# A minibinder against a nucleotidyltransferase domain-containing protein

The target was a nucleotidyltransferase domain-containing protein from Desulfurococcaceae.

Target sequence, possibly a single domain of the protein: MLSRNFGKWLSRKLYVLKNWYNIASDVASILKKTIPNIEVYVFGSVIENKVSGASDVDILVVIPEDYDEFKTYLVLSKTLEDELGSTAYIIDLHVIHKSRLTMPPYKWWLKKSRRIL

Starting binder sequence: MSEMERVLRAIAALIRKYPSNPEAKRAAERHLRKFMRAERENPEADEEDERQMVEQLRPYFDFLKRMLEFVRETRSGDGREAFRRALSLRR

Predicted starting complex, target first:
Amino acid sequence: MLSRNFGKWLSRKLYVLKNWYNIASDVASILKKTIPNIEVYVFGSVIENKVSGASDVDILVVIPEDYDEFKTYLVLSKTLEDELGSTAYIIDLHVIHKSRLTMPPYKWWLKKSRRIL
Amino acid sequence: MSEMERVLRAIAALIRKYPSNPEAKRAAERHLRKFMRAERENPEADEEDERQMVEQLRPYFDFLKRMLEFVRETRSGDGREAFRRALSLRR
Repeated sequence: MLSRNFGKWLSRKLYVLKNWYNIASDVASILKKTIPNIEVYVFGSVIENKVSGASDVDILVVIPEDYDEFKTYLVLSKTLEDELGSTAYIIDLHVIHKSRLTMPPYKWWLKKSRRIL
Repeated sequence: MSEMERVLRAIAALIRKYPSNPEAKRAAERHLRKFMRAERENPEADEEDERQMVEQLRPYFDFLKRMLEFVRETRSGDGREAFRRALSLRR
């Protein structure tokens, strides 16, 4: 029983990692409804073709300056969990203001990223 | 030891201080590991990049402190009020 449940989870995770573009597009659509004027990027192992069993889908969300980064992270994380269920646990969400994009590590991540929104 | 390493060690020590919520701790650890990996993968970073990275870590350190305190308050019964306050998105 436990090994079958782990196998189903692993298959789900591999499916998500293989289809990261469609998953990220769904995420962007969900987040857009919650916060106006956001930018969404995917970076990390899925872009760099370095996917492993420890991998996740790294999503960078750039929010307007008048929204608090921490409070927004909490709300968006909860929203993703409500909308996507266990798939949300494969997503690693990074919520920042635009001013951080010109500084490391975000400027380095952005060079190896795909813009979704 | 570089300033970056000192700051990263301080953040790691903070994370160890709050072992009672594994999901929040795991999220904090993931972000910290991503910062460390970014440094390793960019060995051509100049002194200005390193200085900016250190400057970026201060707000990230504050973010982690707030996250870990929020988790502590959520588990303590005052957490319902802290969570309601956190849901105000505007600063």

All structures were computed and each mutation's effect was judged by scoring the predicted interface, so nothing here was measured.

## Helices 2 and 3 against the target's aromatic residues

Round 1 introduced F35Q in helix 2, and the variant scored below the starting design, which served as the template (the best design so far). The binder's Phe35 had rested against target Pro105 and Trp109, whereas glutamine only grazed Pro105 and Tyr106. A flexible, polar amide was probably a poor substitute for a phenyl ring on this nonpolar surface.

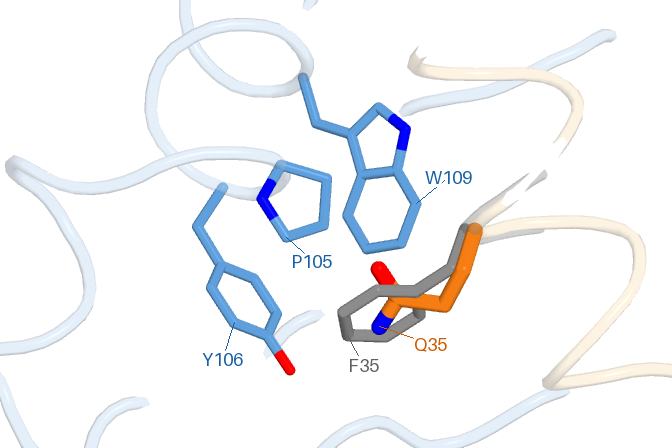
F35Q, with the old side chain in gray, the new one in orange, and target Pro105, Tyr106 and Trp109 in blue. The close-ups each come from a single predicted structure, whose polar contacts are dashed; the description keeps to bonds found in a majority of the models.

In round 2, F63E in helix 3 ranked worse than the template. The binder's Phe63 had lain against target Phe70 and Tyr73, and the glutamate variant could not be placed reliably on the target. Its contacts were therefore unknown, although burying a charge against two aromatic rings would probably be costly.

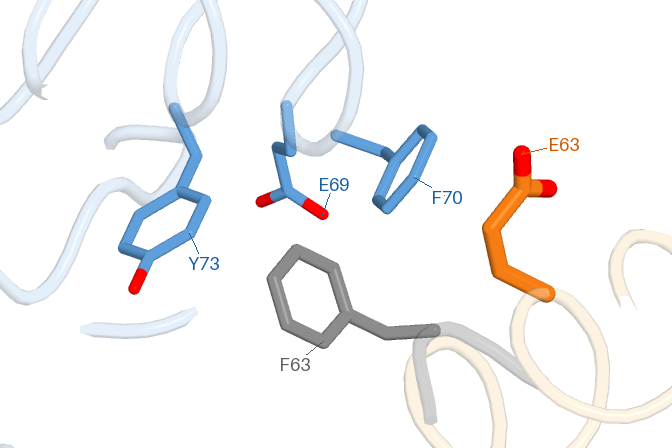
F63E, overlaid on the template's pose, with target Glu69, Phe70 and Tyr73.

D49P, also in helix 3, gave a predicted loss in round 3. The binder's Asp49 had formed a salt bridge with target Lys107 and touched Trp108, but with proline the binding geometry became uncertain. Proline lacks both the charge and a backbone NH, so it may have removed the ion pair and disturbed the helix.

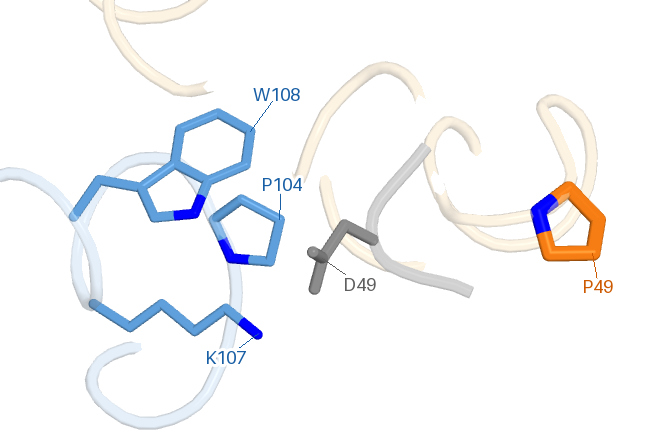
D49P, overlaid on the template's pose, with target Pro104, Lys107 and Trp108.

Round 4 tried D49W at the same position, and it scored far below the template. Again no dependable complex emerged. Proline and tryptophan differ greatly in shape, but neither can pair with target Lys107, which suggested that a small acidic residue suited this site.

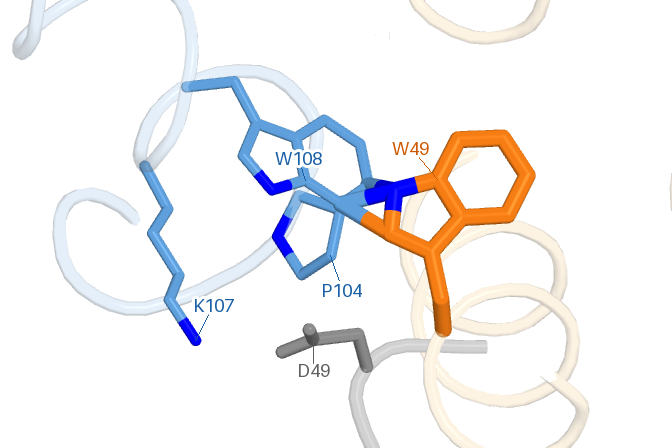
D49W beside target Pro104, Lys107 and Trp108.

In round 5, E39D in helix 2 left the ranking essentially unchanged and was not adopted. Both glutamate and the shorter aspartate made only glancing contact with target Trp108. With the charge preserved at so peripheral a position, one methylene group apparently mattered little.

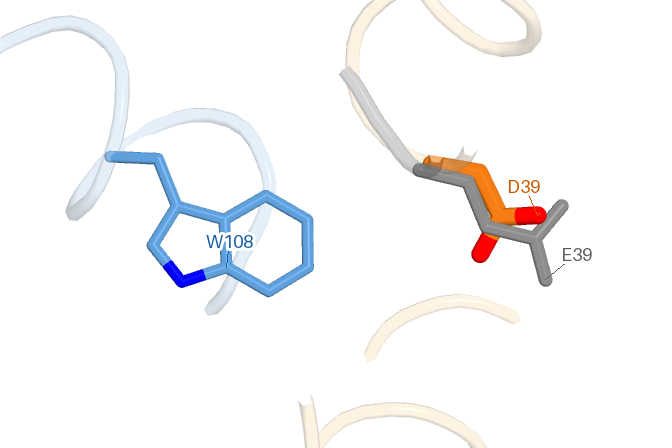
E39D near target Trp108.

## Helix 4 and the target helix around Leu74

Round 6 brought F83W in helix 4, a large predicted gain, and this variant became the template. The binder's Phe83 had made no consistent contact with the target, whereas tryptophan reached target Leu74 and Lys78. The binder's Met67 also gained a contact with Leu74. The larger indole plausibly bridged a gap to the target helix, where leucine and the aliphatic stem of lysine both offer nonpolar surface.

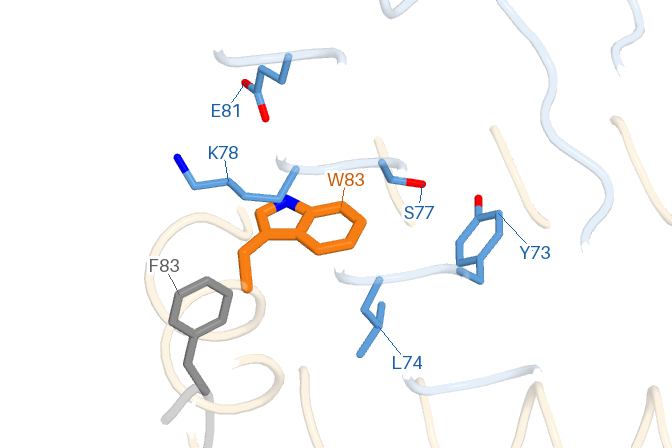
F83W, with the earlier binder overlaid on the new pose, among target Tyr73, Leu74, Ser77, Lys78 and Glu81.

## Helix 2 and the loop that follows it

N42R, in the loop after helix 2, ranked far worse than the new template in round 7. The binder's Asn42 had leaned on target Trp108, and the arginine variant had no well-defined position on the target. A long side chain may have been hard to accommodate in this loop.

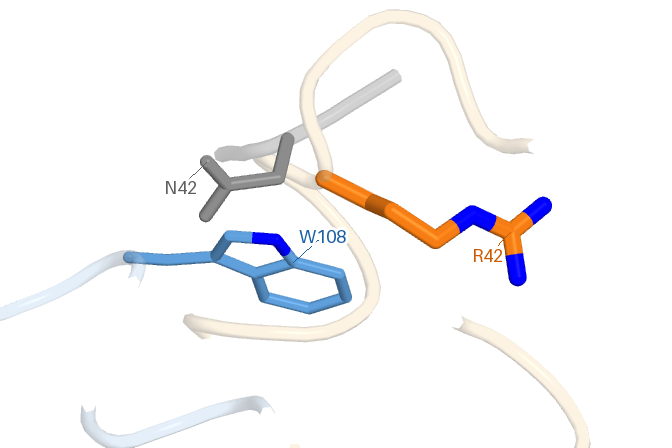
N42R next to target Trp108.

The mutation in round 8, H31F in helix 2, was expected to reduce affinity. The binder's His31 had hydrogen-bonded to target Asp92 and the backbone of Leu93 while lying against His94. Phenylalanine cannot make those bonds, and it merely brushed target Tyr106 and Trp109. Elsewhere, binder Trp83 gained a contact with target Val75, and binder Glu23 lost one with target Tyr89. This target strand seemed to call for a ring with polar atoms.

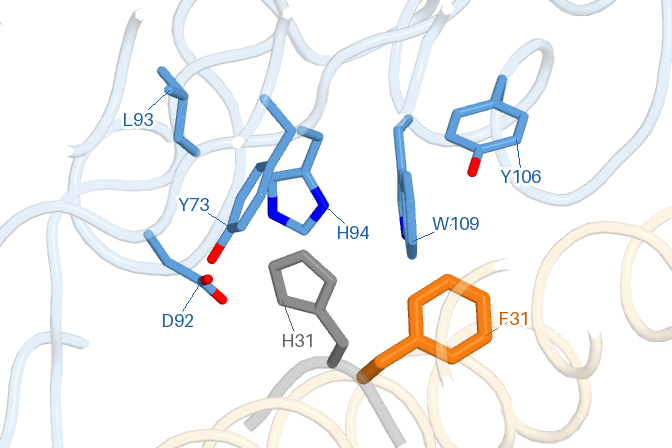
H31F with target Asp92, Leu93, His94, Tyr106 and Trp109.

Round 9 returned to binder position 35 with F35H, which was far inferior by the score. Histidine kept the contact with target Pro105 but lost the one with Trp109. As with glutamine, a more polar side chain appeared unable to reproduce the fit of phenylalanine across both rings.

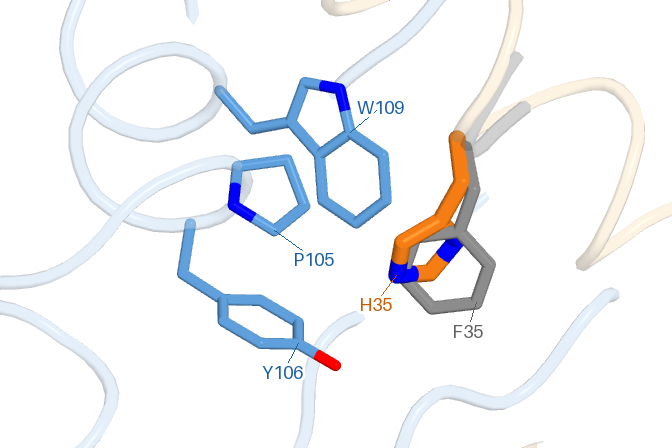
F35H facing target Pro105, Tyr106 and Trp109.

A38Y, one turn further along helix 2, produced a large predicted loss in round 10. The binder's Ala38 had nestled against target Trp108 and Trp109, while tyrosine contacted only Trp108. Binder Glu41 no longer sat close to the like-charged target Glu48, but any relief did not compensate. The methyl group probably allowed a close approach that the bulky ring prevented.

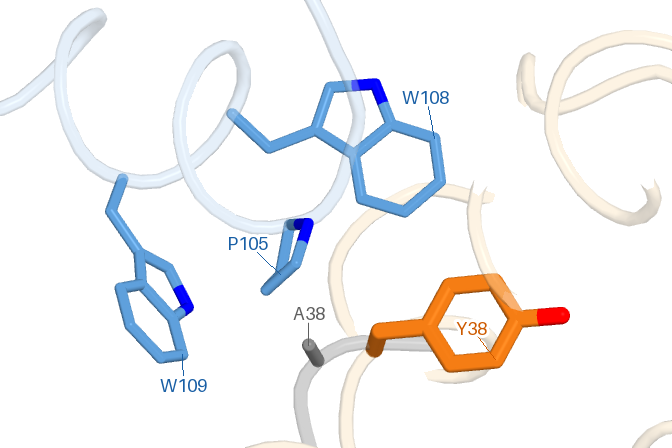
A38Y with target Pro105, Trp108 and Trp109.

## Charged and polar positions across the interface

In round 11, R66M in helix 3 scored far below the template. The binder's Arg66 had both touched target Phe70 and formed a salt bridge with Asp68, and methionine preserved only the first interaction. The neighbouring binder Met67 also lost its contacts with target Phe70 and Leu74. The ion pair may thus have helped hold this stretch of helix against the nonpolar patch.

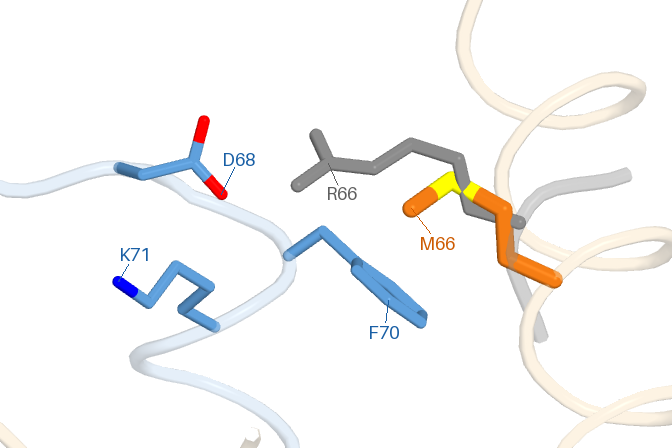
R66M near target Asp68, Phe70 and Lys71.

Round 12 tested R30V in helix 2, which was expected to reduce affinity sharply. The binder's Arg30 had formed salt bridges with target Asp56 and Asp92, whereas valine scarcely reached Asp92. Binder Arg37 also came near the like-charged target Lys50, and binder Glu23 parted from target Tyr89. Both length and positive charge probably mattered opposite this acidic cluster.

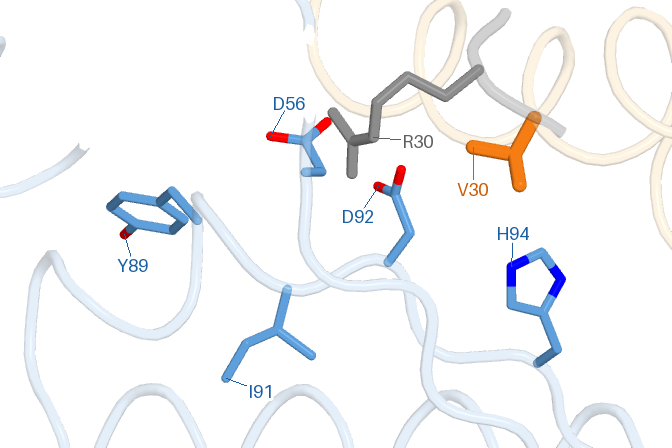
R30V with target Asp56, Tyr89, Ile91, Asp92 and His94.

With N42D in round 13, the design ranked far worse than the template. The modelled complex was too uncertain to show what became of asparagine's contact with target Trp108. Aspartate is nearly the same size as asparagine, so bulk could not explain both this result and that of arginine. The loop may have depended on a neutral amide.

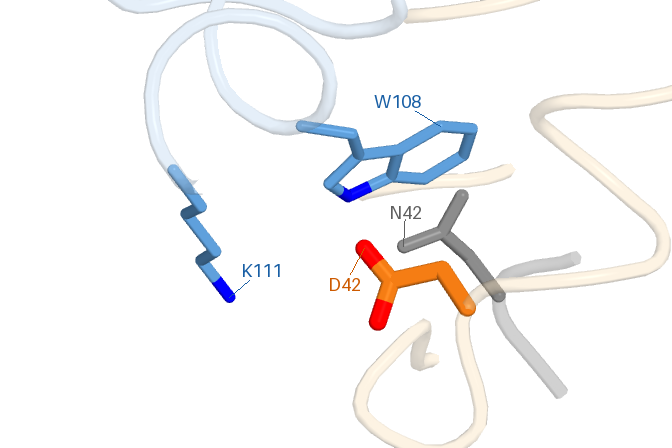
N42D beside target Trp108 and Lys111.

In round 14, R85D in helix 4 scored above the template and was carried forward alongside F83W. The binder's Arg85 had lacked a stable partner on the target, while aspartate formed a salt bridge with target Lys71. Binder Ser88 gained a hydrogen bond to the same lysine, and binder Leu89 gained contacts with target Ile35 and Thr72. Reversing the charge probably helped seat the end of helix 4 and the tail beyond it.

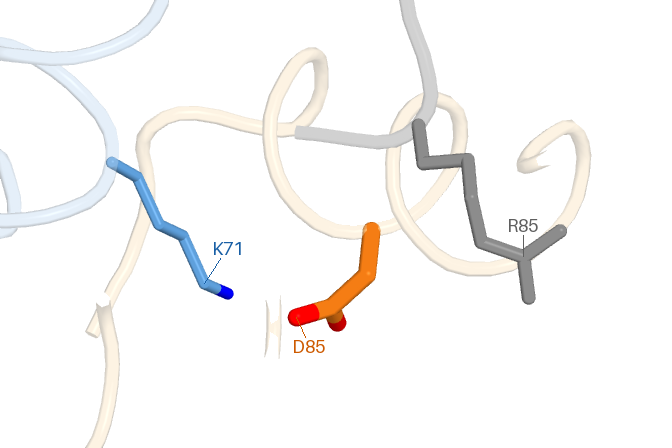
R85D, with the earlier binder overlaid on the new pose, beside target Lys71.

## Helix 3 and the binder's loops

Round 15 made F70V in the binder's helix 3, a large predicted loss relative to the doubly mutated template. The binder's Phe70 had contacted target Leu74, but valine met the target's own Phe70 instead. Three other pairings disappeared: binder Glu23 with target Tyr89, binder Trp83 with target Lys78, and binder Asp85 with target Lys71. Shrinking this side chain may have shifted the way several helices sat on the target.

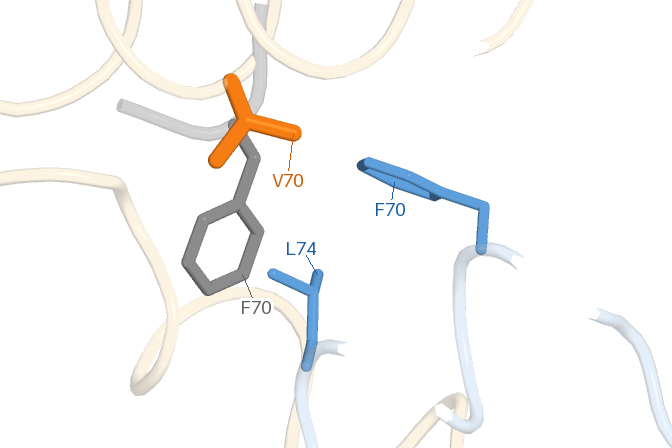
The binder mutation F70V with target Phe70 and Leu74.

P19G, in the loop before helix 2, was far inferior by the score in round 16. Neither proline nor glycine had a persistent target contact, so direct interactions did not explain the result. Binder Glu23 lost target Tyr89, and binder Leu89 exchanged a contact with target Ile35 for one with Lys71. Flexible glycine may have loosened a loop that positioned the helix.

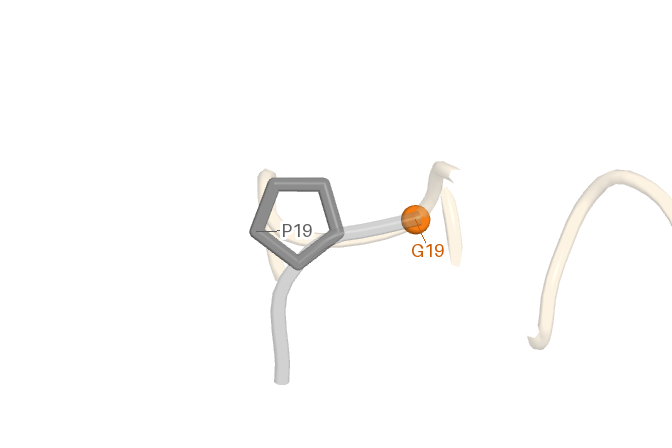
P19G, with the earlier binder overlaid on the variant's pose and no target residue near enough to be drawn.

Round 17 applied N42R to the current template, and the variant ranked far worse. Asparagine had still touched target Trp108, and arginine once more left the binding mode unresolved. The salt bridge added in helix 4 evidently did not make this loop more tolerant.

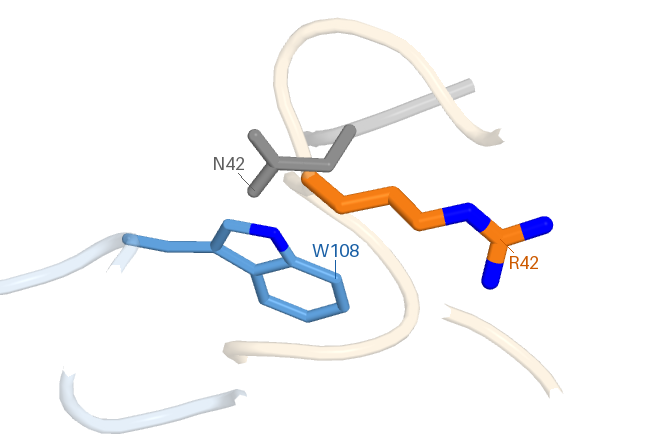
N42R with target Trp108.

## Ring contacts around target Trp109 and Tyr73

In round 18, F35W scored far below the template. Tryptophan retained the contacts of binder Phe35 with target Pro105 and Trp109 and added Tyr106. However, binder His31 lost its hydrogen bond to the backbone of target Leu93, binder Gln56 lost target Tyr106, and binder Glu23 lost target Tyr89. The larger ring seemed to gain its contact at the expense of others. Taken with glutamine and histidine, it pointed to a site selective for both size and nonpolar character.

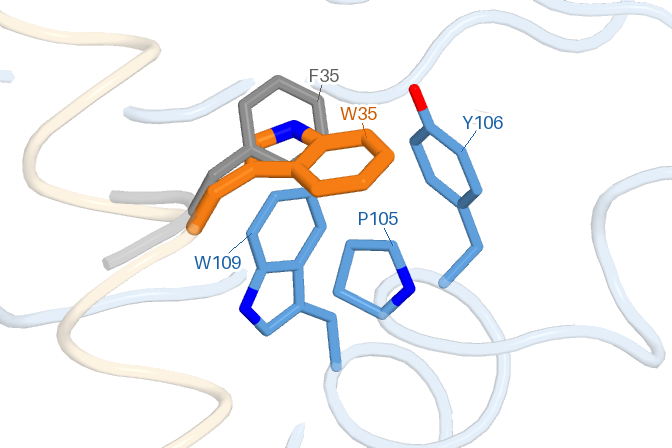
F35W against target Pro105, Tyr106 and Trp109.

F63Y in helix 3 gave a large predicted loss in round 19. Tyrosine lay against target Phe70 and Tyr73 just as phenylalanine had, so the local contacts offered no explanation. Elsewhere, binder Asp49 lost target Pro104, binder Met67 lost target Leu74, and the salt bridge from binder Asp85 to target Lys71 broke. Binder Glu23 also approached the like-charged target Glu81. Accommodating the hydroxyl may have displaced the binder, consistent with the earlier intolerance of glutamate here.

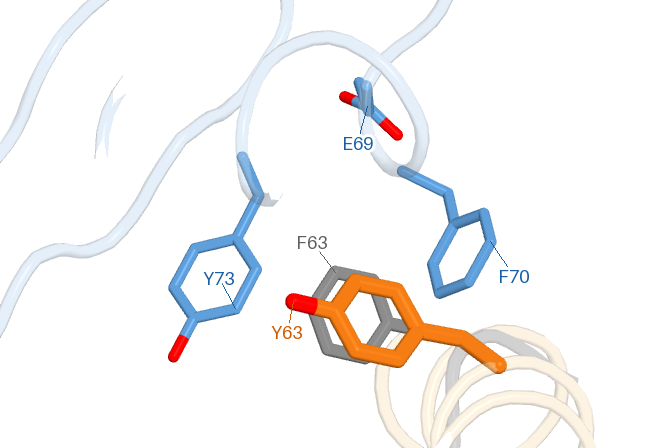
F63Y with target Glu69, Phe70 and Tyr73.

## The interface as a whole

The best design carried F83W and R85D and ranked far better than the starting binder, with a confidently predicted interface.

Final binder sequence: MSEMERVLRAIAALIRKYPSNPEAKRAAERHLRKFMRAERENPEADEEDERQMVEQLRPYFDFLKRMLEFVRETRSGDGREAWRDALSLRR

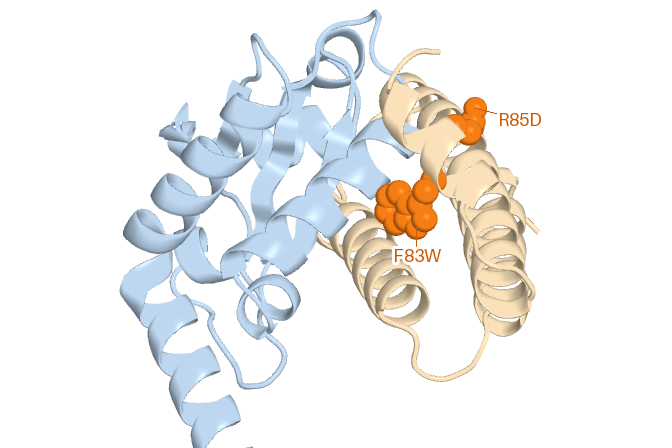
The final complex, with the target in pale blue, the binder in pale orange, and the mutated binder side chains Trp83 and Asp85 as orange spheres.

The predictions favored a binder that covered two nonpolar patches and matched the charges around them. Against target Pro105, Trp108 and Trp109, they preferred phenylalanine at binder position 35, a small alanine at 38 and a neutral asparagine at 42. Along the target helix bearing Phe70, Tyr73, Leu74 and Lys78, they preferred phenylalanines at binder positions 63 and 70 and the longer reach of tryptophan at 83.

Among polar contacts, the favored design set binder Arg30 and the hydrogen-bonding His31 against the acidic region around target Asp92, accompanied by binder Lys34, which was never varied. It also paired binder Asp49 with target Lys107, binder Arg66 with target Asp68, and binder Asp85 with target Lys71.

The predictions disfavored removing these polar partners, resizing or adding polarity to phenyl rings already in contact, adding bulk at binder position 38, placing either charge at 42, and exchanging binder Pro19 for glycine. Both predicted gains arose in helix 4, where a residue without a lasting target contact was replaced by one that complemented the nearby surface.